A leucine on a loop of the target lies among several side chains of the antibody, with an asparagine on one side of it, a serine on the other and arginines on nearby strands. The target is an F5/8 type C domain-containing protein from Bacillaceae, and the binder is an antibody Fv. All structures and binding effects here are computed predictions, and none was measured in a laboratory.

The target sequence is: MGPATVDEDFESGTKGAYSAGNVSLSSGSWYFDNALLGNLSSDKKNGIQSARVRSYGTLTMKFDVNGAKSVQVSHANFGTDTGASWQLQMSTNGGTSWTNVGSSNTSGSALAVKTFTLNLTSPVRFRIVVSGTSGKRLNFDDILISN

The starting design is: VH: EVQLVQSGAEVKKPGASVKVSCKASGYTFTVDSMYWVRQAPGQGLEWIGEIYPGEGETNFNEKFKSRATLTVDTSTSTAYLELSSLRSEDTAVYYCARGVAGDYWGQGTLVTVSS VL: DIQMTQSPSSLSASVGDRVTITCKASQNINKNLAWFQQKPGKAPKGLIRSASTLLSGVPSRFSGSGSGTDFTLTISSLQPEDFATYYCQQYYSIPLTFGQGTKVEIK

The two are predicted to dock like this:
């Protein structure tokens, strides 16, 4: 049967602290490291909350999809933060090792969509790795994976 | 099962301060923000500010920023609004509400400021 | 500040009528909009979040729609207990702001 589509809006879970842990979301389990589900007005979001990730944090799928042609990520700086950047990575071996998808990205003050075009036909999973100035935060929302 | 229970009515003179409490139960206090709103008699709703109890982060309506203080006590699951330098136009019912979308509300605390 | 403008400011309707209330934001707020019901002397009660998500315990005759700047609350078949003032609220940016309210009166 054909591959699954991910449409993760981060609305169906809770995580109130940056300490690492798994969160059960509508698409599956995600590992939040130095990250939480932010629901302040300063969290940029479409809905009541989004993933807030501090520099050197990660947001990792704990499940595979069967192939991927497109990944879309909505992203913004938390509040008035500047100086963080982010990298999409993929794993084709169940999260044992990771490779970059495209270049590093910076974010603006409002949610914007970044699209990654792919041609993957085998099981794959993705993560977002945040870096840049220590203590700076990014918001991520509406992660869509299409095949 | 989510409940927000506020402290009782207050009568204050101009220039005084007031501290309103909001005790939360029925959910994990640290995973949701809480905001404070007031409603003057016969008027609409005015947002004062918010606090994220898990990390202590706050945001304020600039109108109140110099006079309002938001705190929490996570051991008692209680949020507090303190408003200083009270004026007669601060007479209102003060509410706490859970989350940015206000999905649960306290019963309200009437604060009357009169000379 | 984002201004929220509700329409109409008041309305009168009969039991069983379909009622619509609109809320217009002065700029894009995505779907970051909530609707509340407030009866005289009572705290507001949440109805809808994220423009269209019905809160727990809210009757299914209530629904919300819209995104961006134009939003609608609909009561599909008005009941006597729906007499109240209805508010929209944006939570896209600080300060959070409310519409001026729409008073619904039952004929």
């Amino acid at each position: 049967m054909g591959p699954a589509t991910v449409d993760e809006d981060f609305e169906s879970g809770t995580k109130g602290a940056y300490s690492a842990g798994n969160v059960s979301l509508s698409s599956g389990s995600w590992y939040f490291d130095n990250a939480l589900l932010g629901n302040l007005s300063s969290d940029k979001k479409n809905g009541i909350q989004s993933a807030r990730v501090r520099s050197y944090g990660t947001l990792t799928m704990k499940f595979d999809v069967n192939g991927a042609k497109s990944v879309q990520v909505s992203h913004a700086n938390f509040g008035t933060d500047t100086g963080a950047s982010w990298q999409l990575q993929m794993s084709t071996n169940g999260g044992t090792s990771w490779t970059n998808v495209g270049s590093s990205n910076t974010s603006g003050s409002a949610l914007a969509v970044k699209t990654f075009t792919l041609n993957l036909t085998s099981p794959v999973r993705f993560r977002i790795v945040v870096s840049g100035t220590s203590g700076k935060r990014l918001n991520f929302d509406d992660i869509l994976i299409s095949n | 099962e989510v409940q927000l229970v506020q402290s009782g009515a207050e009568v204050k003179k101009p220039g005084a301060s007031v501290k309103v409490s909001c005790k939360a139960s029925g959910y994990t206090f640290t995973v949701d923000s809480m905001y404070w709103v007031r409603q003057a008699p016969g008027q609409g709703l005015e947002w004062i500010g918010e606090i994220y109890p898990g990390e202590g982060e706050t945001n304020f309506n600039e109108k109140f920023k110099s006079r309002a203080t938001l705190t929490v006590d996570t051991s008692t699951s209680t949020a507090y609004l303190e408003l200083s330098s009270l004026r007669s136009e601060d007479t209102a019912v003060y509410y706490c509400a859970r989350g940015v979308a206000g999905d649960y509300w306290g019963q309200g605390t009437l604060v009357t400021v009169s000379s | 500040d984002i201004q929220m403008t509700q329409s109409p400011s008041s309305l009168s309707a009969s039991v069983g009528d379909r009622v619509t209330i609109t809320c217009k934001a002065s700029q894009n707020i995505n779907k970051n909009l909530a609707w509340f019901q407030q009866k005289p002397g009572k705290a507001p009660k949440g109805l809808i979040r994220s423009a269209s998500t019905l809160l727990s315990g809210v009757p299914s005759r209530f629904s919300g729609s819209g995104s961006g700047t134009d939003f609608t609350l609909t009561i599909s078949s008005l009941q006597p207990e729906d007499f109240a003032t209805y508010y929209c609220q944006q939570y896209y940016s600080i300060p959070l702001t409310f519409g001026q309210g729409t008073k619904v009166e039952i004929k």

Numbering runs sequentially along each chain. Binder residues are marked VH or VL, and unmarked residues are the target's. At the start, VH surrounds that leucine, Leu40, and its neighbours Asn39 and Ser41, and reaches Arg52 and Arg137. VL lies mainly along Lys45 to Ile48. Each mutant is made from the running best and compared with it.

Does VH Tyr52Asn + VL Leu96Phe make a weaker binder? Yes, a far weaker one is predicted. In CDR-H2, VH Tyr52 rests on Leu40 and hydrogen-bonds to the Leu37 backbone, while VL Leu96 in CDR-L3 only grazes Ser41. The mutant has no reliable bound pose. Lost cover over Leu40 or crowding near Ser41 could be responsible.

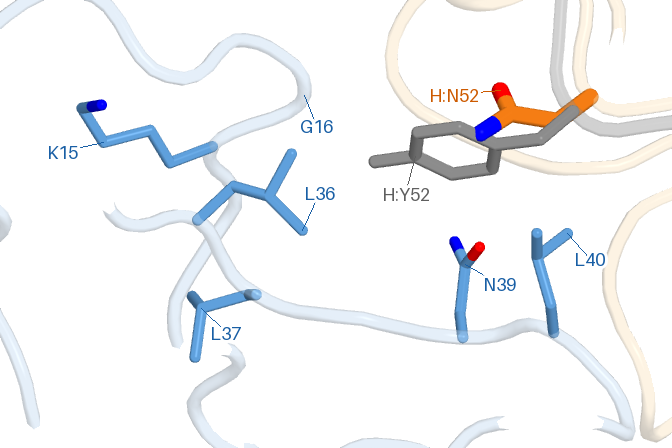
VH Tyr52Asn near Leu37 and Leu40, with the old side chain gray, the new one orange and target residues blue. These views use one predicted model apiece and draw its polar contacts as dashes; the text goes by what most predictions agree on, which may be fewer bonds.

Is VH Ser33Gly + VL Asn32Arg an improvement over the running best? No, it is a large predicted step backward. VH Ser33 in CDR-H1 hydrogen-bonds with Asn39, and VL Asn32 in CDR-L1 with the backbone of Lys45 and Gly47. Glycine has no hydroxyl, and arginine may be too long for such close pairing. No dependable pose emerges, and the two effects cannot be separated.

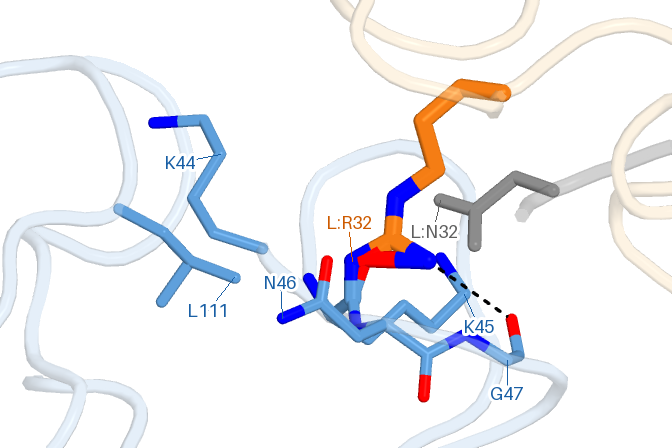
VL Asn32Arg beside Lys45, Asn46 and Gly47.

A quick check on VH Thr30Ala: gain, loss or wash? A predicted loss. Both threonine and alanine barely reach Gly16 from this CDR-H1 position, so direct contact explains little. The hydrogen bond from VH Tyr52 to Leu37 disappears, which suggests that the threonine helps position the neighbouring loop.

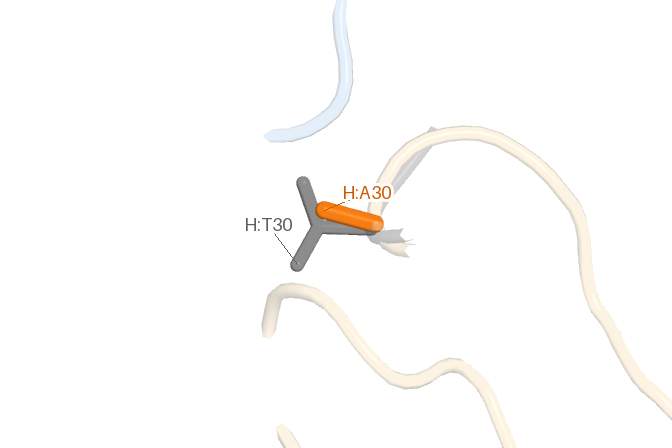
VH Thr30Ala, with no target residue close enough to draw.

What does VH Tyr52Glu + VL Tyr92Asn do to affinity? It raises predicted affinity greatly, and this mutant becomes the running best. VH Glu52 gives up the bond to Leu37 but still lies against Leu40, and it forms a salt bridge with Arg52 in place of VH Glu57. Glutamate has a hydrocarbon stem for the leucine and a charged tip for the arginine, which plausibly outweighs the like charge of nearby Asp43.

VH Glu55 also gains contact with Ala17 and a hydrogen bond to the Tyr18 backbone, while VL Lys31 loses some packing. In CDR-L3, VL Asn92 only brushes Ser41, much as the tyrosine did. The contacts point toward the VH swap, but neither is tested alone.

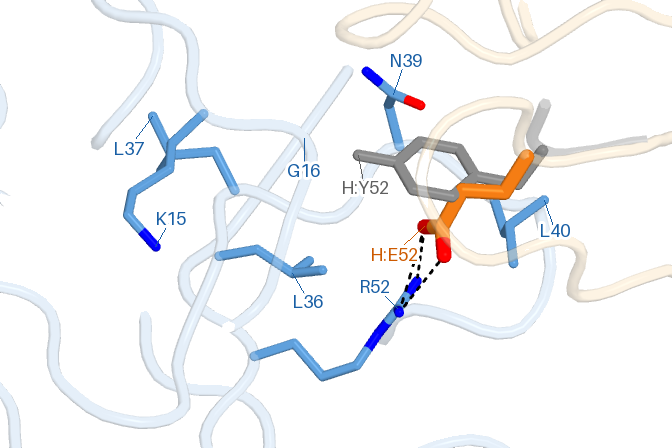
VH Tyr52Glu among Leu37, Leu40 and Arg52.

Does binding get worse or better with VH Glu57Lys + VL Tyr91Pro? Much worse, the prediction says, with no trustworthy pose. VH Glu57 in CDR-H2 lies against Leu40 and Phe78 and pairs with Arg137, so lysine would bring positive charge to a positive partner. VL Tyr91 has little contact with Gly47 and Ile48 here, but proline could distort CDR-L3.

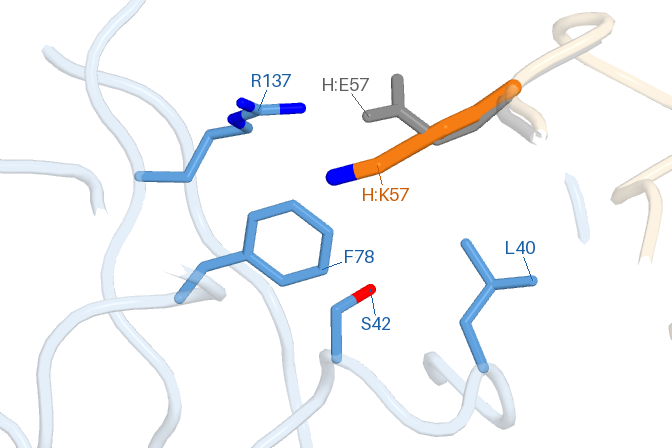
VH Glu57Lys laid onto the earlier design's pose, near Leu40, Phe78 and Arg137.

What is the effect of VH Val100Phe? Negative, and strongly so in the prediction. The CDR-H3 valine touches Leu40 and Ser41, and phenylalanine extends that to Asn39, Lys45 and Ile48. VL gains contacts too, but VH Glu55 loses its hold on Ala17 and the Tyr18 backbone. A large ring at the centre may shift the whole binder, so more contact need not mean a better fit.

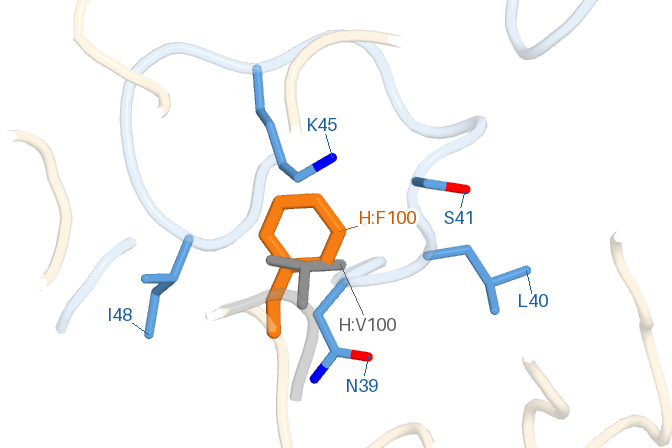
VH Val100Phe among Asn39, Leu40, Ser41, Lys45 and Ile48.

Might VH Asp32Ser weaken the binder? No, it is predicted to be stronger, and the swap is carried forward. The CDR-H1 aspartate hydrogen-bonds to Asn39, which serine hardly touches. Next door, however, VH Ser33 gains a further hydrogen bond to Asn39, and VL Leu96 settles against Ser41. Removing the carboxylate may let Asn39 pair more fully with that neighbour.

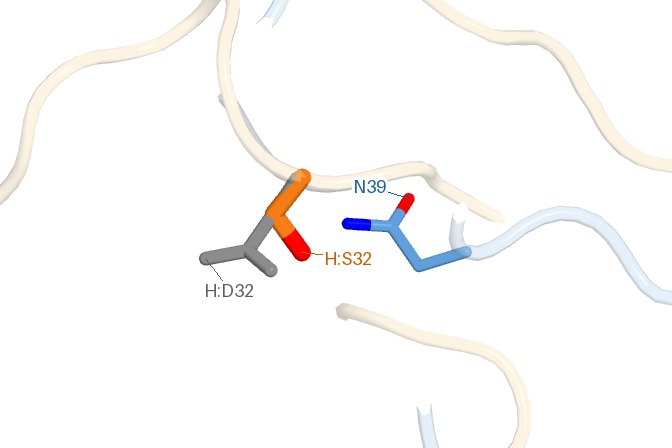
VH Asp32Ser beside Asn39.

Does VH Ser32Tyr improve on the running best? No, it is predicted to be on par, and serine stays. Tyrosine trades a faint contact with Asn39 for packing against Thr14. Since small and large side chains fare alike, the earlier gain probably owes more to losing aspartate than to serine's size.

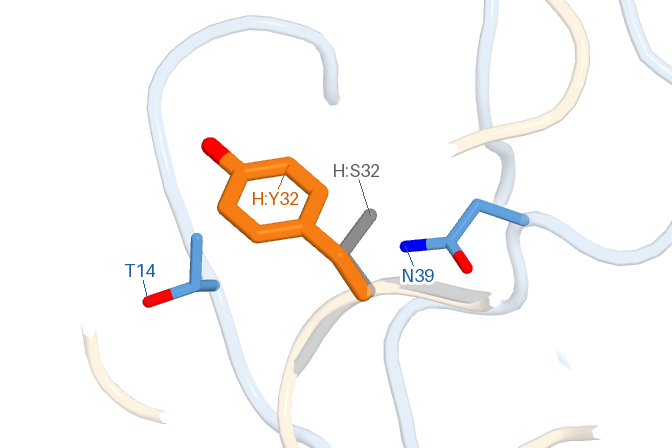
VH Ser32Tyr near Thr14 and Asn39.

Is VH Gly54Asn + VL Ser50Ile a gain, a loss or a wash? A computed loss. Both original residues barely meet the target. VH Asn54 in CDR-H2 now hydrogen-bonds to the Gly16 backbone, and VL Ile50 in CDR-L2 packs against Gly47 and Ile48. Yet VH Glu55 again loses its contact with Ala17 and its bond to Tyr18. Replacing the adjacent glycine may restrict the loop, though the VL swap could also contribute.

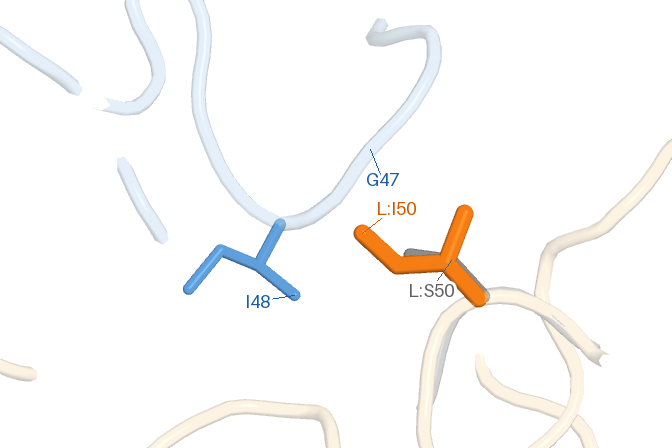
VL Ser50Ile beside Gly47 and Ile48.

How does VH Ser32Leu + VH Glu52Leu change affinity? It sharply reduces predicted affinity. VH Leu32 only skims Asn39 and Gln49. VH Leu52 still touches Leu40 but cannot pair with Arg52. VH Glu57 takes up that salt bridge and bonds to Tyr18, losing its own packing on Leu40. Because VH position 32 tolerates tyrosine, the missing charge at VH position 52 is the likelier cause.

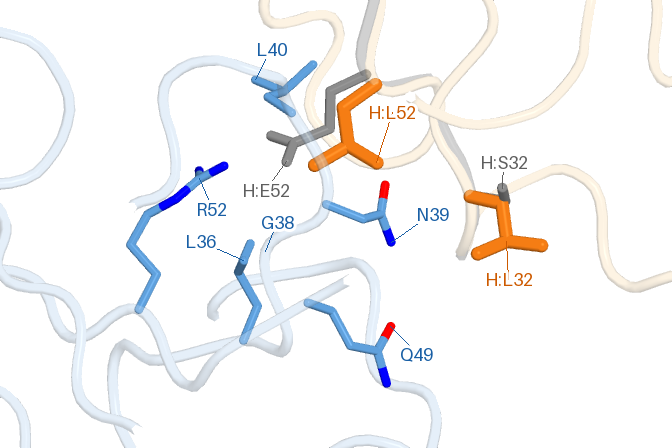
VH Glu52Leu + VH Ser32Leu near Asn39, Leu40, Gln49 and Arg52.

Would binding be worse or better with VH Glu55Tyr + VH Ala101Ile? Far worse is the expectation, and no convincing pose is found. VH Glu55 in CDR-H2 fits against Ala17 and Tyr18 and bonds to the latter's backbone, an arrangement a bulky ring may not reproduce. VH Ala101 in CDR-H3 just reaches Ile48, where isoleucine might crowd. Either could account for the drop.

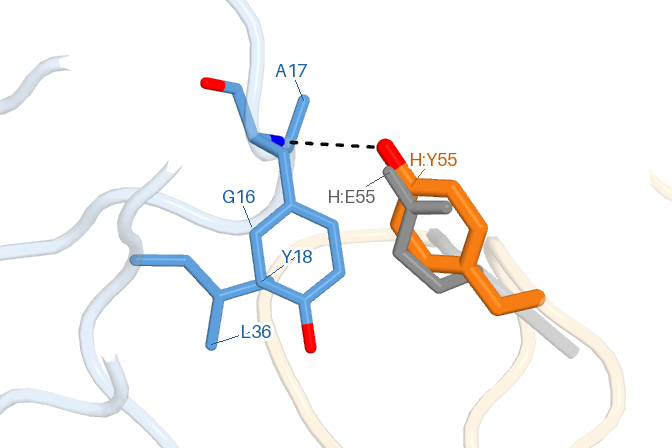
VH Glu55Tyr beside Gly16, Ala17 and Tyr18.

What is the effect of VH Ser33Thr? Neutral, as predicted, so serine remains. Threonine retains the hydroxyl and the same hydrogen bonds and packing with Asn39. VH Val100 slips off Leu40, but the added methyl group appears to be tolerated.

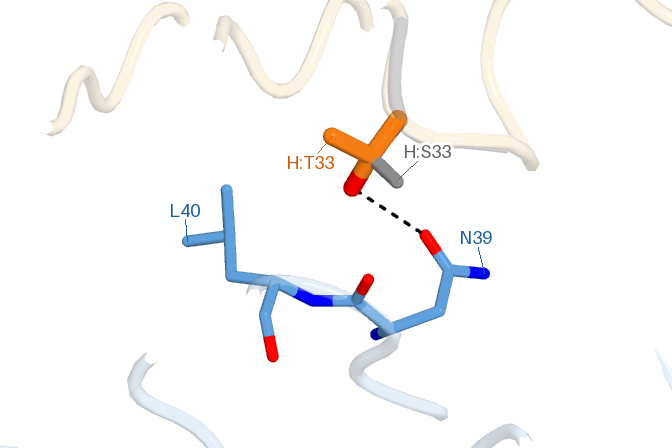
VH Ser33Thr beside Asn39 and Leu40.

Does VH Val31Thr make this a weaker binder? No, just an equivalent one in the prediction, and valine is kept. Both CDR-H1 residues rest against Thr14 and hydrogen-bond to Asn39 through their backbone. Their similar branched shapes seem to matter more than their different polarity.

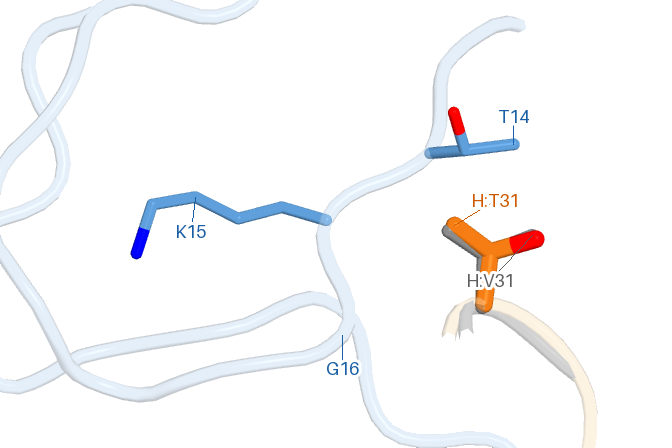
VH Val31Thr near Thr14, Lys15 and Gly16.

Is VL Asn30Leu + VL Leu96Gly an improvement? Yes, a predicted improvement, and both swaps enter the running best. In CDR-L1, VL Asn30 has no lasting contact by this stage, whereas leucine packs against Asn46. VL Gly96 gives up the contact with Ser41. Alongside, VL Lys31 regains its packing on Asn46 and Gly47, and VL Asn32 its bond to the Lys45 backbone. CDR-L1 seems to sit closer, whether through the new leucine, the room left by glycine, or both.

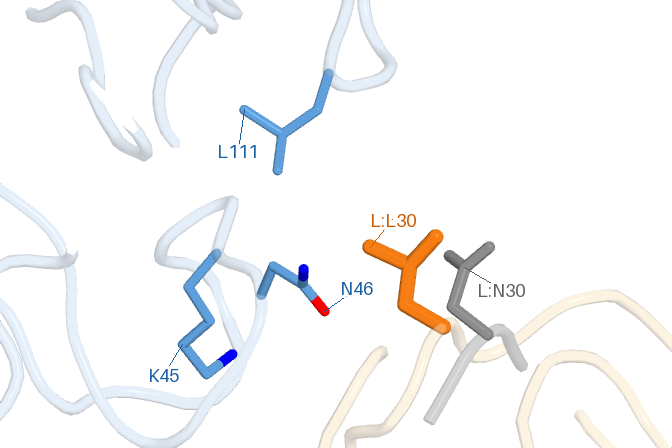
VL Asn30Leu near Lys45, Asn46 and Leu111.

And VH Glu52Lys + VL Tyr91Leu: gain, loss or wash? A heavy predicted loss, without a reliable pose. Lysine might suit Asp43, but it replaces the salt bridge to Arg52 with likely repulsion. VL Tyr91 now rests on Ile48 and bonds through its backbone to Lys45, so changing it may cost something too. The result fits a preference for acid at VH position 52 without isolating it.

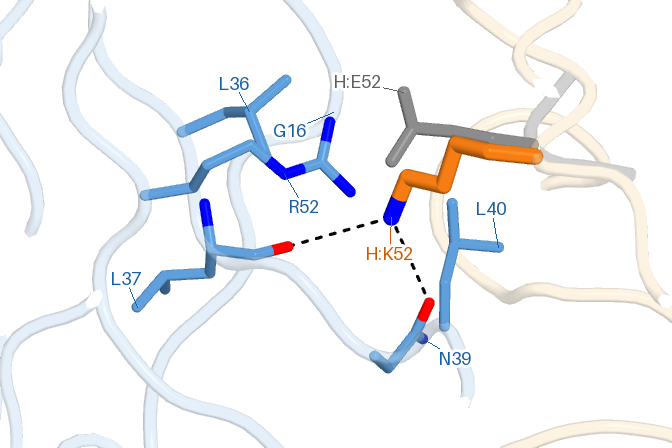
VH Glu52Lys among Leu36, Leu40 and Arg52.

What happens to affinity with VH Ser33Tyr + VH Glu57Gly? The computed affinity falls steeply. VH Tyr33 presses against Asn39 and Leu40 but makes none of serine's hydrogen bonds, and the backbone bond from VH Val31 to Asn39 goes as well. VH Gly57 offers nothing to Leu40, Phe78 or Arg137. Two anchors are disturbed at once, so their shares are unknown.

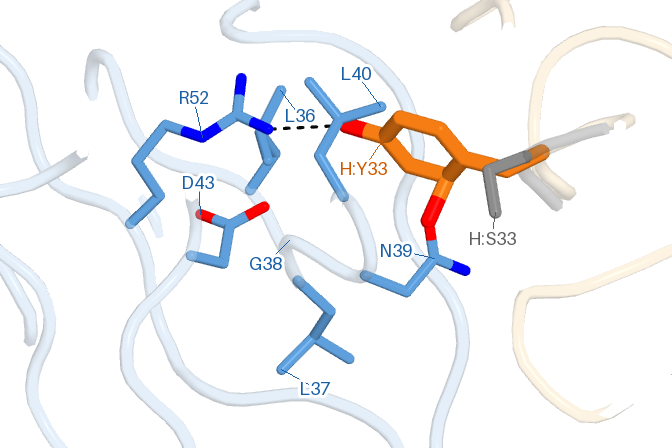
VH Ser33Tyr near Asn39, Leu40 and Asp43.

Does binding get worse or better with VH Glu57Asp? Worse, most likely, going by the prediction. Aspartate preserves the salt bridge with Arg137 but, being one methylene shorter, no longer packs against Leu40 and Phe78. This single swap suggests that charge alone is not enough and that glutamate's length matters.

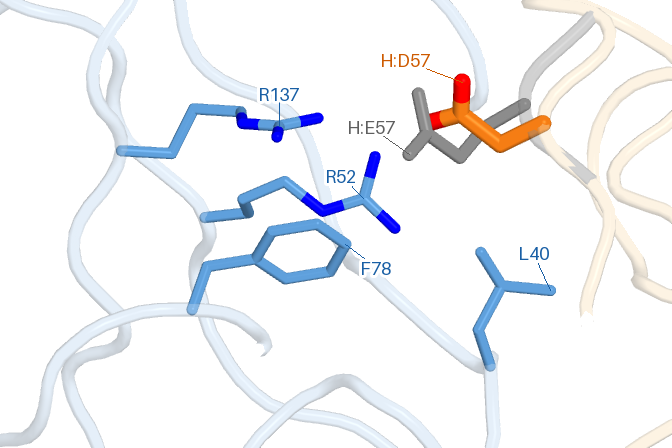
VH Glu57Asp near Leu40, Phe78 and Arg137.

The best design overall carries VH Asp32Ser + VH Tyr52Glu + VL Asn30Leu + VL Tyr92Asn + VL Leu96Gly. It is predicted to bind far better than the start, with a confidently modelled interface.

Its sequence is: VH: EVQLVQSGAEVKKPGASVKVSCKASGYTFTVSSMYWVRQAPGQGLEWIGEIEPGEGETNFNEKFKSRATLTVDTSTSTAYLELSSLRSEDTAVYYCARGVAGDYWGQGTLVTVSS VL: DIQMTQSPSSLSASVGDRVTITCKASQNILKNLAWFQQKPGKAPKGLIRSASTLLSGVPSRFSGSGSGTDFTLTISSLQPEDFATYYCQQYNSIPGTFGQGTKVEIK

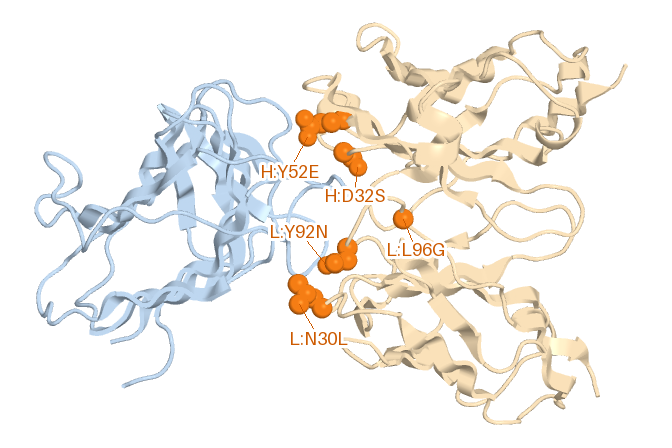
The whole final complex, with the target pale blue, the binder pale orange and side chains that differ from the start as orange spheres.

Against this target, the predictions favor acidic side chains long enough to lie across Leu40 and reach an arginine: VH Glu52 for Arg52 and VH Glu57 for Arg137. Around them, VH Glu50 hydrogen-bonds to Ser41 and VH Glu55 to the Tyr18 backbone. Asn39 is well served by a small hydroxyl residue, serine or threonine, at VH position 33, with serine or tyrosine preferred over aspartate at VH position 32. Valine or threonine suits VH position 31, and VH position 100 does better with compact valine than with phenylalanine. Along Lys45 to Ile48, the favored design has VL Leu30 and VL Lys31 for packing, VL Asn32 for backbone hydrogen bonds and VL Tyr91 against Ile48, with glycine at VL position 96.

The predictions argue against shortening VH Glu57 or trimming VH Thr30 to alanine. On the less certain evidence of paired swaps, they also discourage neutral or positive residues facing the arginines, and glycine or a large ring at VH position 33. Added bulk deserves caution wherever its new contacts come at the cost of the hold VH Glu55 has on Ala17 and Tyr18.